The binder, a 113-residue nanobody, covered a mostly helical surface of the ribonuclease VapC from Gammaproteobacteria, where nonpolar side chains lay among polar and charged ones.

Target sequence: MFYIDTSFIAPLFINEATSDKVAAALALIPPEQLALSLWTKTEFYSLTARRVRMRELEPHMAKQLLIAFEQLLKESCRLLVPGASDFHLAAQFIQDFESGLRAGDALHLAIMQNHACETLFTLDKGMAEAAKKLGLLVST

Starting binder sequence: DVQLVESGGGLVQPGGSLRLSCAASESIFRLAMLAWYRQGPGEQRELVAVIIMETVTDYADSVKGRFTISRDNAKNMVYLLMSNLRPEDTAVYYCNRYQGEPWGQGTQVTVSS

Computed backbone of the complex, before any changes:
Amino acid sequence: MFYIDTSFIAPLFINEATSDKVAAALALIPPEQLALSLWTKTEFYSLTARRVRMRELEPHMAKQLLIAFEQLLKESCRLLVPGASDFHLAAQFIQDFESGLRAGDALHLAIMQNHACETLFTLDKGMAEAAKKLGLLVST
Amino acid sequence: DVQLVESGGGLVQPGGSLRLSCAASESIFRLAMLAWYRQGPGEQRELVAVIIMETVTDYADSVKGRFTISRDNAKNMVYLLMSNLRPEDTAVYYCNRYQGEPWGQGTQVTVSS
Repeated sequence: MFYIDTSFIAPLFINEATSDKVAAALALIPPEQLALSLWTKTEFYSLTARRVRMRELEPHMAKQLLIAFEQLLKESCRLLVPGASDFHLAAQFIQDFESGLRAGDALHLAIMQNHACETLFTLDKGMAEAAKKLGLLVST
Repeated sequence: DVQLVESGGGLVQPGGSLRLSCAASESIFRLAMLAWYRQGPGEQRELVAVIIMETVTDYADSVKGRFTISRDNAKNMVYLLMSNLRPEDTAVYYCNRYQGEPWGQGTQVTVSS
């Protein structure tokens, strides 16, 4: 399975310079091989709320976008549910103090590893480097 | 980059119907938010309709109930079915990603009064 973090999925919904690249990459992967997590959901909601507060996204459109995102989570990917072991492993990753991992990034990597996802899709360079140190495959 | 090219415009009588087409140069399967915009004479470009994924749609108040946006990911097409057309619908219509750039040349729709 391919684990998709928030930085890689967001340009699919919110127009950015990377949107075409992300769309092309994800079009090649069957939905049953795509994995997102409840942590991805939380971060996506946070991102959309921030864009509304910054007046970059109209509130009505944000509601429609979140409805569509929920349908993606329900119908078009495998939704991973984090447990206590994921939070414990994330804390262990952060104890490598030279990694520079933020809590959210560490949680993504922990979920990915504990749920046997083989490849990480991320646009976050820090998460990508940390994943490589853990022996995980990274695709961009 | 995905290129989106509009077609299907023309001259129609009030109350008539027209279907606009938008052809993509690459697969649009994973582009979540696709939209139609229009720009009337001397007016600013305005959002007309948006489709999010395959099923979530939203419309400007001025076109609700008359226009329908749809997409065909297998054919790399986005459509705008316009019915009960009015003179105020006269505009150049553009297809794009929601809040995307750059803009194509568009397709002219003229509704004679």

All structures and binding effects described here were computed, and none was measured. Residues are numbered sequentially along each chain, not by an antibody scheme. Each trial mutated the best design so far, the incumbent, and was compared with it.

## Trial 1: A32D and T55N

The A32D/T55N variant showed a large loss of predicted affinity and could not be placed reliably on the target. In CDR1, Ala32 had rested against target Leu12 and Phe13, with a backbone-to-backbone hydrogen bond to Leu12, while Thr55 in CDR2 had hydrogen-bonded to target Gln71. A carboxylate probably suited the nonpolar pair poorly, although neither mutation was isolated.

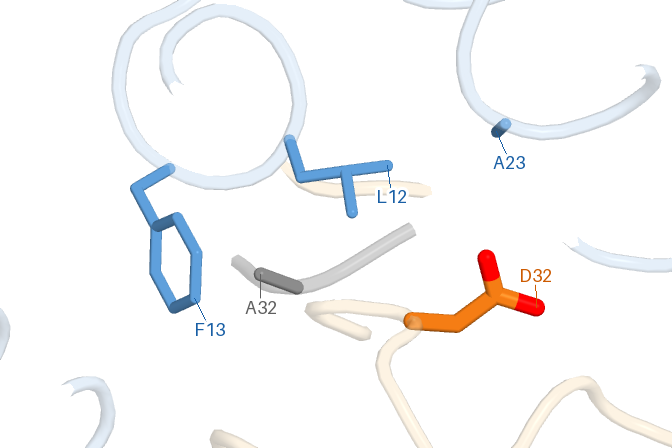
A32D beside target Leu12, Phe13 and Ala23, with the old side chain in gray, the new one in orange and target residues in blue. Only one of the repeated predictions is pictured each time, with dashes for its possible hydrogen bonds; the text follows the consensus of the predictions, so the two can differ.

## Trial 2: F29Q and Y98L

Predicted binding under F29Q and Y98L was severely impaired. Phe29 in CDR1 had touched target Ala27, and Tyr98 in CDR3 had lain against target Met61. Losing either aromatic ring may have mattered, but the variant's position was too uncertain to tell.

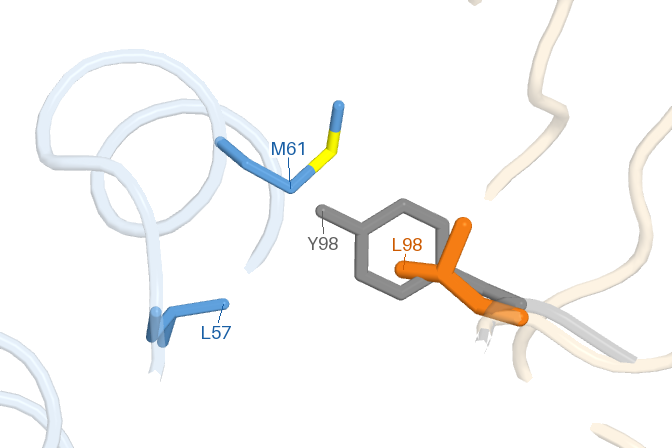
Y98L near target Leu57 and Met61, overlaid on the incumbent's pose.

## Trial 3: D58N and G100P

Next to the incumbent, the D58N/G100P variant was predicted to bind far worse. Asp58 in CDR2 had hydrogen-bonded to target His60, and Gly100 in CDR3 had grazed target Asn15. No dependable complex emerged, leaving the lost charge and proline's restriction of the backbone as possible causes.

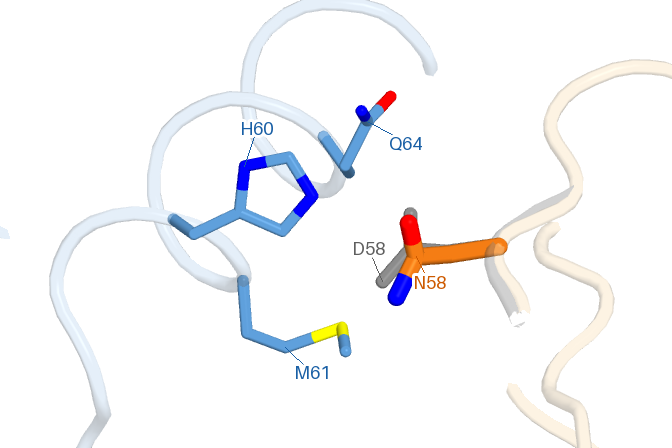
D58N near target His60, Met61 and Gln64, overlaid on the incumbent's pose.

## Trial 4: Y98F and Q99S

Bearing Y98F and Q99S, the binder was expected to bind much less strongly. These CDR3 mutations removed the hydroxyl from the ring beside target Met61 and shortened Gln99, whose backbone had hydrogen-bonded to target Asn15. Both contacts could in principle have survived, so they did not explain the loss, and new ones could not be assigned.

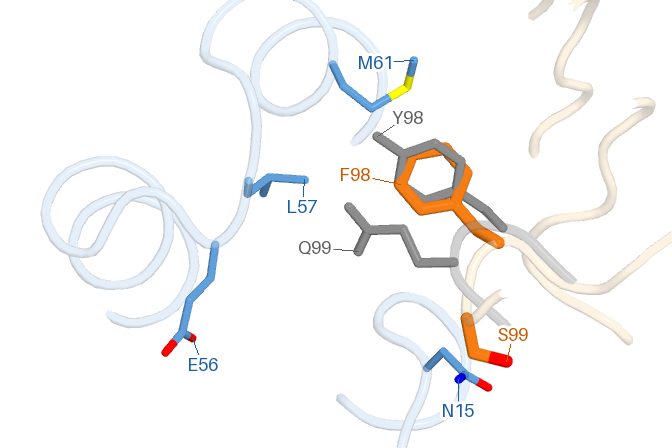
Y98F and Q99S near target Asn15, Glu56, Leu57 and Met61, overlaid on the incumbent's pose.

## Trial 5: L31Y and R97L

When L31Y and R97L were introduced, computed affinity fell. Leu31 in CDR1 had contacted target Ala23, while Arg97 in CDR3 had formed a hydrogen bond with target Asn15 and a salt bridge with target Asp20. A leucine side chain could make neither polar interaction. The effect of the bulkier tyrosine was unclear, as was the binding geometry.

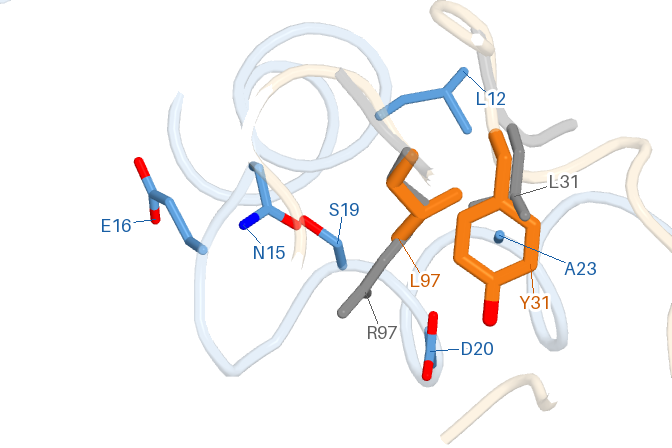
L31Y and R97L near target Asn15, Asp20 and Ala23, overlaid on the incumbent's pose.

## Trial 6: I52V

With I52V, the modelled binder appeared to bind far less tightly. Ile52 in CDR2 had sat against target Gln64 and Ala68, a helical turn apart. Valine, just one carbon smaller, left the binder without a credible placement, suggesting that this helix required isoleucine's full reach.

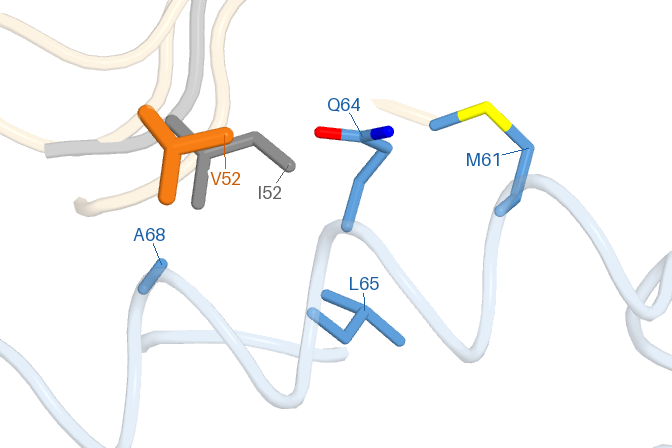
I52V beside target Met61, Gln64, Leu65 and Ala68.

## Trial 7: R97L and Y98W

The R97L/Y98W variant showed a large drop in predicted affinity. CDR3 lost the charge that had paired with target Asp20 and gained a larger ring where tyrosine had met target Met61. Crowding may have compounded the missing salt bridge, but the model was too uncertain to show this.

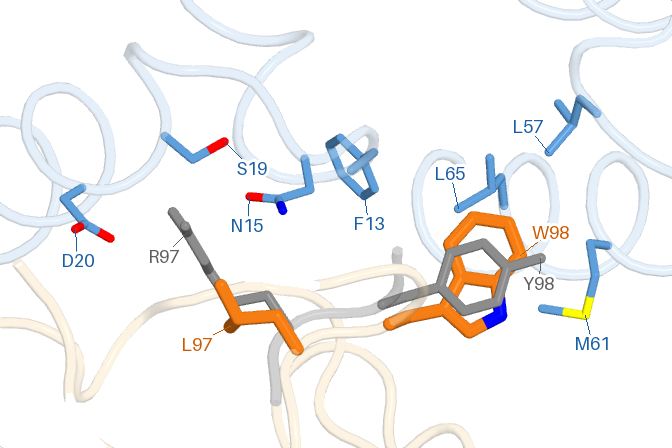
R97L and Y98W beside target Asn15, Asp20, Leu57 and Met61.

## Trial 8: R97L

Predicted binding under R97L alone was impaired. The complex was poorly defined, but losing the arginine's bonds to target Asn15 and Asp20 was a plausible cause. The decline resembled that in trial 5 and was milder than in trial 7, implying that Y98W had carried its own cost.

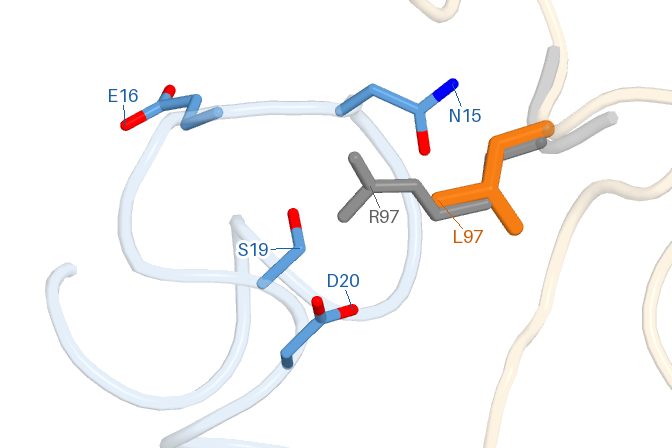
R97L beside target Asn15, Glu16, Ser19 and Asp20.

## Trial 9: D58S and R97L

Compared with the incumbent, the D58S/R97L variant was computed to bind far worse, with no settled orientation. Because the loss exceeded that from R97L alone, D58S probably contributed, perhaps because the short, neutral serine could not maintain the hydrogen bond to target His60.

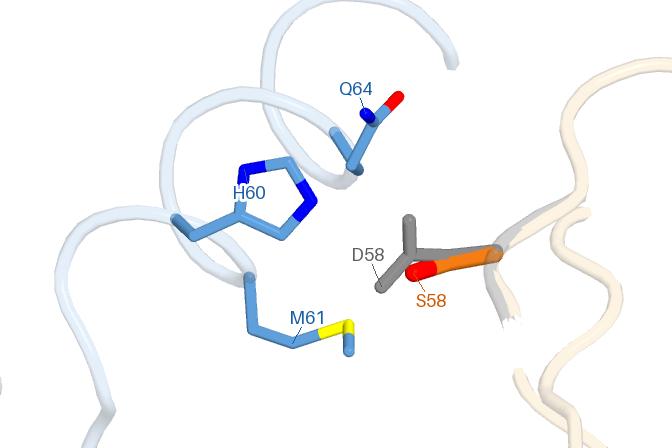
D58S near target His60, Met61 and Gln64, overlaid on the incumbent's pose.

## Trial 10: R97W

Carrying R97W, the binder was predicted to bind less strongly. Tryptophan offered bulk and a hydrogen-bond donor but no charge for target Asp20. Although its contacts remained undetermined, the result suggested that size could not replace the salt bridge.

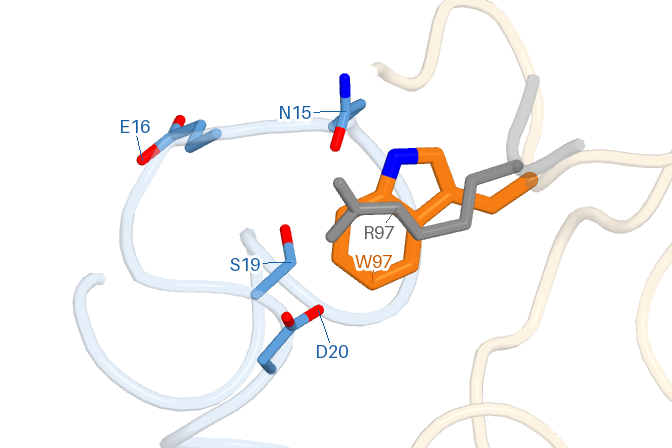
R97W beside target Asn15, Glu16, Ser19 and Asp20.

## Trial 11: D58E and Y98K

When D58E and Y98K were introduced, predicted affinity fell steeply. Glutamate kept the charge near target His60 on a longer side chain, while lysine replaced the ring against nonpolar target Met61 with a flexible cation. Either could have spoiled the fit, and no trustworthy structure distinguished them.

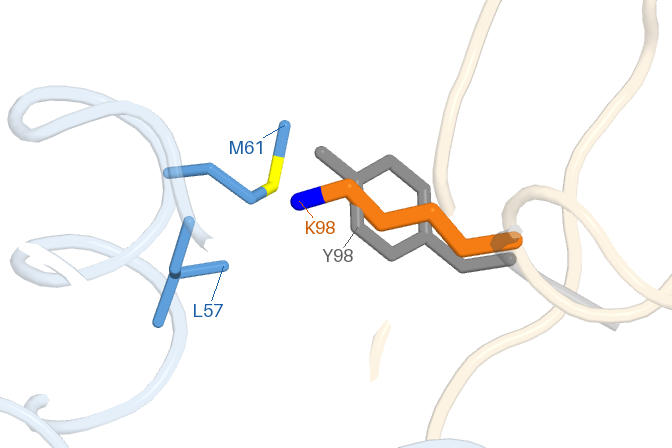
Y98K near target Leu57 and Met61, overlaid on the incumbent's pose.

## Trial 12: R30K and R97L

With R30K and R97L, the modelled binder appeared to bind less tightly. Arg30 in CDR1 had lain along target Ala23, Leu26 and Ala27 and hydrogen-bonded to the Leu26 backbone. Lysine's contacts were uncertain, but the decline resembled that from R97L alone, so exchanging the cations had no evident effect. The starting design remained the incumbent.

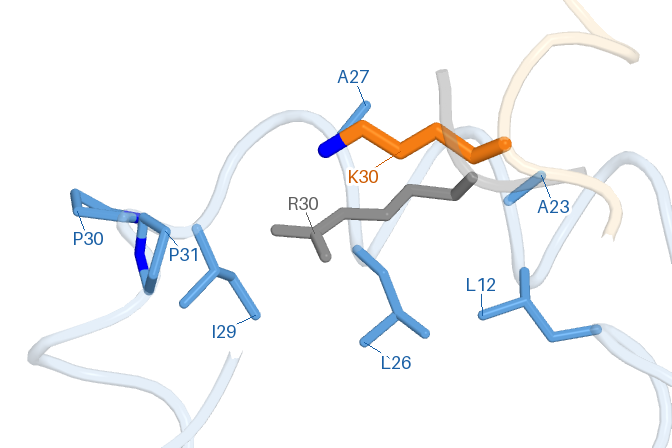
R30K beside target Leu12, Ala23, Leu26 and Ala27.

## Trial 13: R30M and A32G

The R30M/A32G variant showed a large gain in predicted affinity and became the incumbent. Met30 gave up the hydrogen bond to target Leu26 but retained contact with Ala23, Leu26 and Ala27 and also reached Leu12. Gly32 lost alanine's packing against target Leu12 and Phe13 while keeping the backbone hydrogen bond, and binder Ile52 gained contacts with target Phe13 and Leu65.

Methionine plausibly matched this nonpolar patch better than a charged residue, and removing the methyl group at position 32 may have let the binder settle closer. The two contributions were not separated.

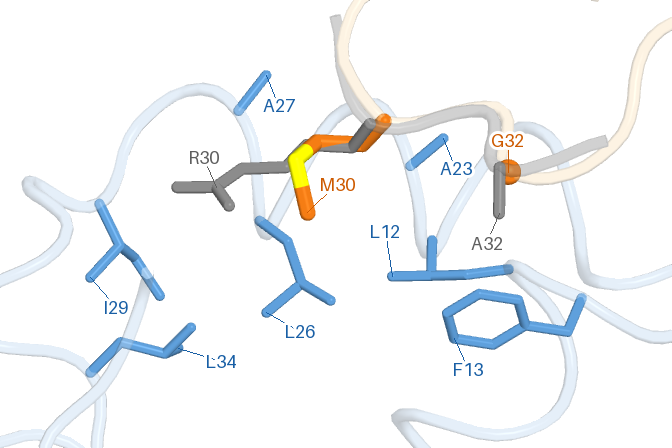
R30M and A32G beside target Leu12, Phe13, Ala23, Leu26 and Ala27.

## Trial 14: T55Y

Predicted binding under T55Y was improved, and the mutation was carried forward. Where threonine had hydrogen-bonded to target Gln71, tyrosine lay across target Ala68, Gln71 and Leu72 and hydrogen-bonded to Ser76. Covering more of the helix with a polar-tipped ring apparently outweighed two losses: binder Leu31's packing against target Ala23, and binder Thr57's backbone hydrogen bond to target Gln64.

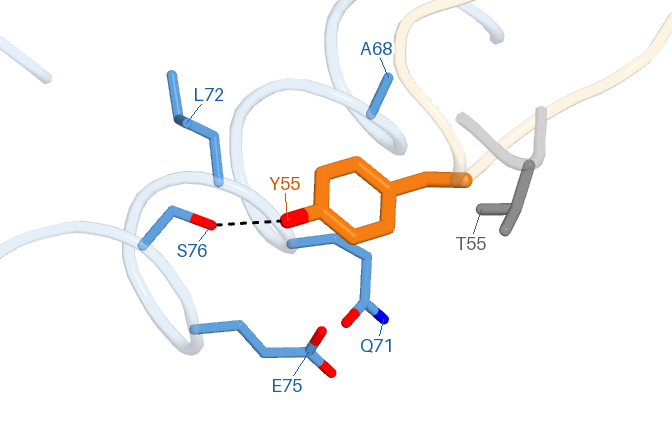
T55Y beside target Ala68, Gln71, Leu72 and Ser76.

## Trial 15: M33L

Next to the incumbent, the M33L variant was predicted to bind worse. Met33 in CDR1 had bridged target Phe13 and Met61, whereas leucine met Leu65 instead. Binder Tyr98 also lost target Leu57, and binder Arg97's hydrogen bond to target Asn15 became a simple contact. The branched leucine probably could not follow methionine's path, and it was not retained.

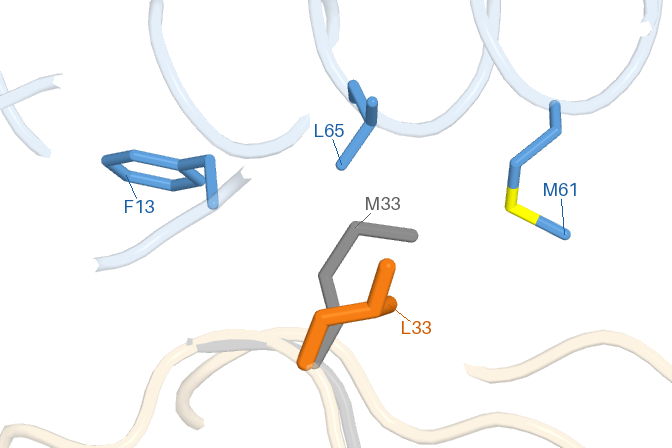
M33L beside target Phe13, Met61 and Leu65.

## Trial 16: L31M and Y98S

Bearing L31M and Y98S, the binder was expected to bind much less strongly, and the incumbent stood. Residue 31 only skimmed the target before and after. Tyr98, however, had covered target Leu57 and Met61, while serine merely brushed Asn15, and binder Gln99 lost its hydrogen bond to the backbone of target Glu56. Removal of the ring was the likelier cause.

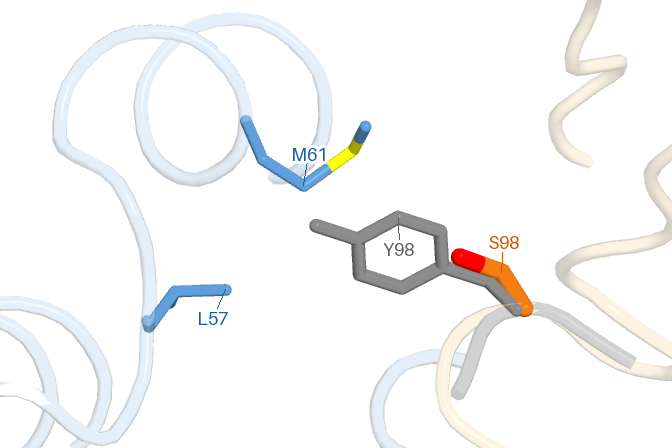
Y98S beside target Leu57 and Met61.

## Trial 17: F29S and L31M

When F29S and L31M were introduced, computed affinity rose, and both were kept. Like their predecessors, these CDR1 residues made only glancing contact, Ser29 with target Ala27 and Met31 with target Leu12 and Ala23. Binder Arg97 gained contact with target Ser19 but lost its hydrogen bond to Asn15. These shifts did not explain the gain, although the result further implicated Y98S in the preceding loss.

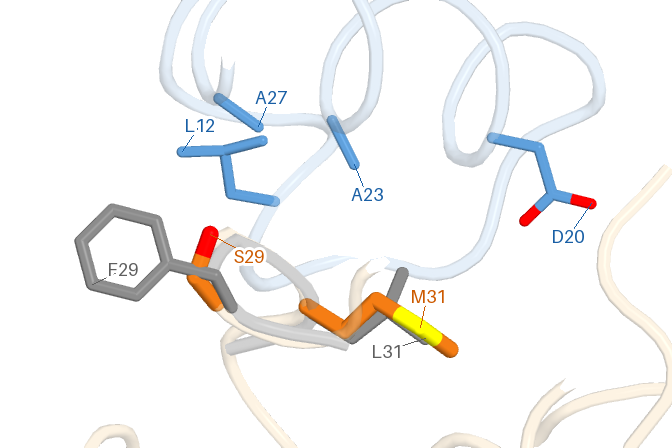
F29S and L31M beside target Leu12, Asp20, Ala23 and Ala27.

## Trial 18: R97T

With R97T, the modelled binder appeared to bind less tightly, so arginine stayed. Threonine hydrogen-bonded to target Asn15 but forfeited the Ser19 contact and the Asp20 salt bridge. Val2 in the binder's framework also lost its packing and backbone hydrogen bond with Asp20. As with leucine and tryptophan, the missing positive charge was a likely cause.

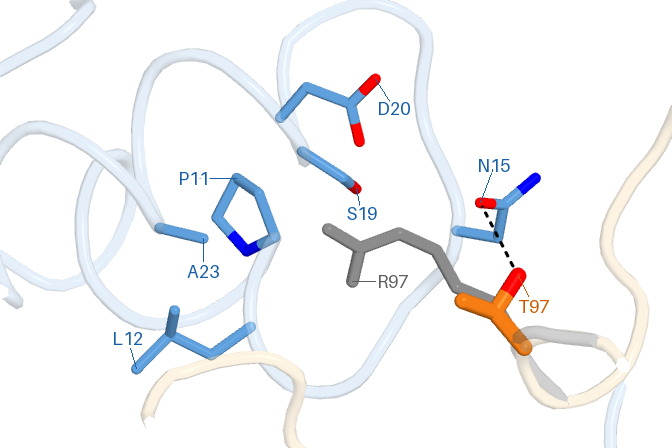
R97T beside target Asn15, Ser19 and Asp20.

## Final design

The best design came from trial 17 and carried F29S, R30M, L31M, A32G and T55Y. It was predicted to bind far better than the starting design, with a confidently modelled interface.

Final binder sequence: DVQLVESGGGLVQPGGSLRLSCAASESISMMGMLAWYRQGPGEQRELVAVIIMEYVTDYADSVKGRFTISRDNAKNMVYLLMSNLRPEDTAVYYCNRYQGEPWGQGTQVTVSS

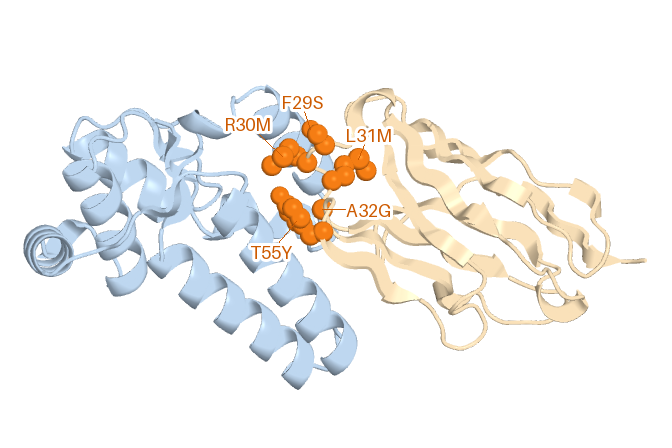
The final complex, with the target in pale blue, the binder in pale orange and side chains that differ from the start as orange spheres.

## What the predictions favored

The predictions favored nonpolar coverage of the target's helices. In CDR1, this meant methionine at position 30 against target Leu12, Ala23, Leu26 and Ala27, together with glycine at 32 bonded to the Leu12 backbone, and a flexible methionine at 33 against target Phe13, Met61 and Leu65. Isoleucine at 52 spanned target Phe13, Gln64, Leu65 and Ala68. Tyrosine suited both position 55, along target Ala68 to Ser76, and position 98, over target Leu57 and Met61.

The favored polar partners were binder Arg97 for target Asp20 and, less certainly, binder Asp58 for target His60. Serine at 29 and methionine at 31 helped as a pair despite making little contact.

The predictions argued against shortening Ile52, replacing Met33 with leucine or removing the charge of Arg97. Aspartate at 32 and every tested replacement of Asp58 or Tyr98 also accompanied large predicted losses and appeared best avoided, although each was tested only alongside another mutation.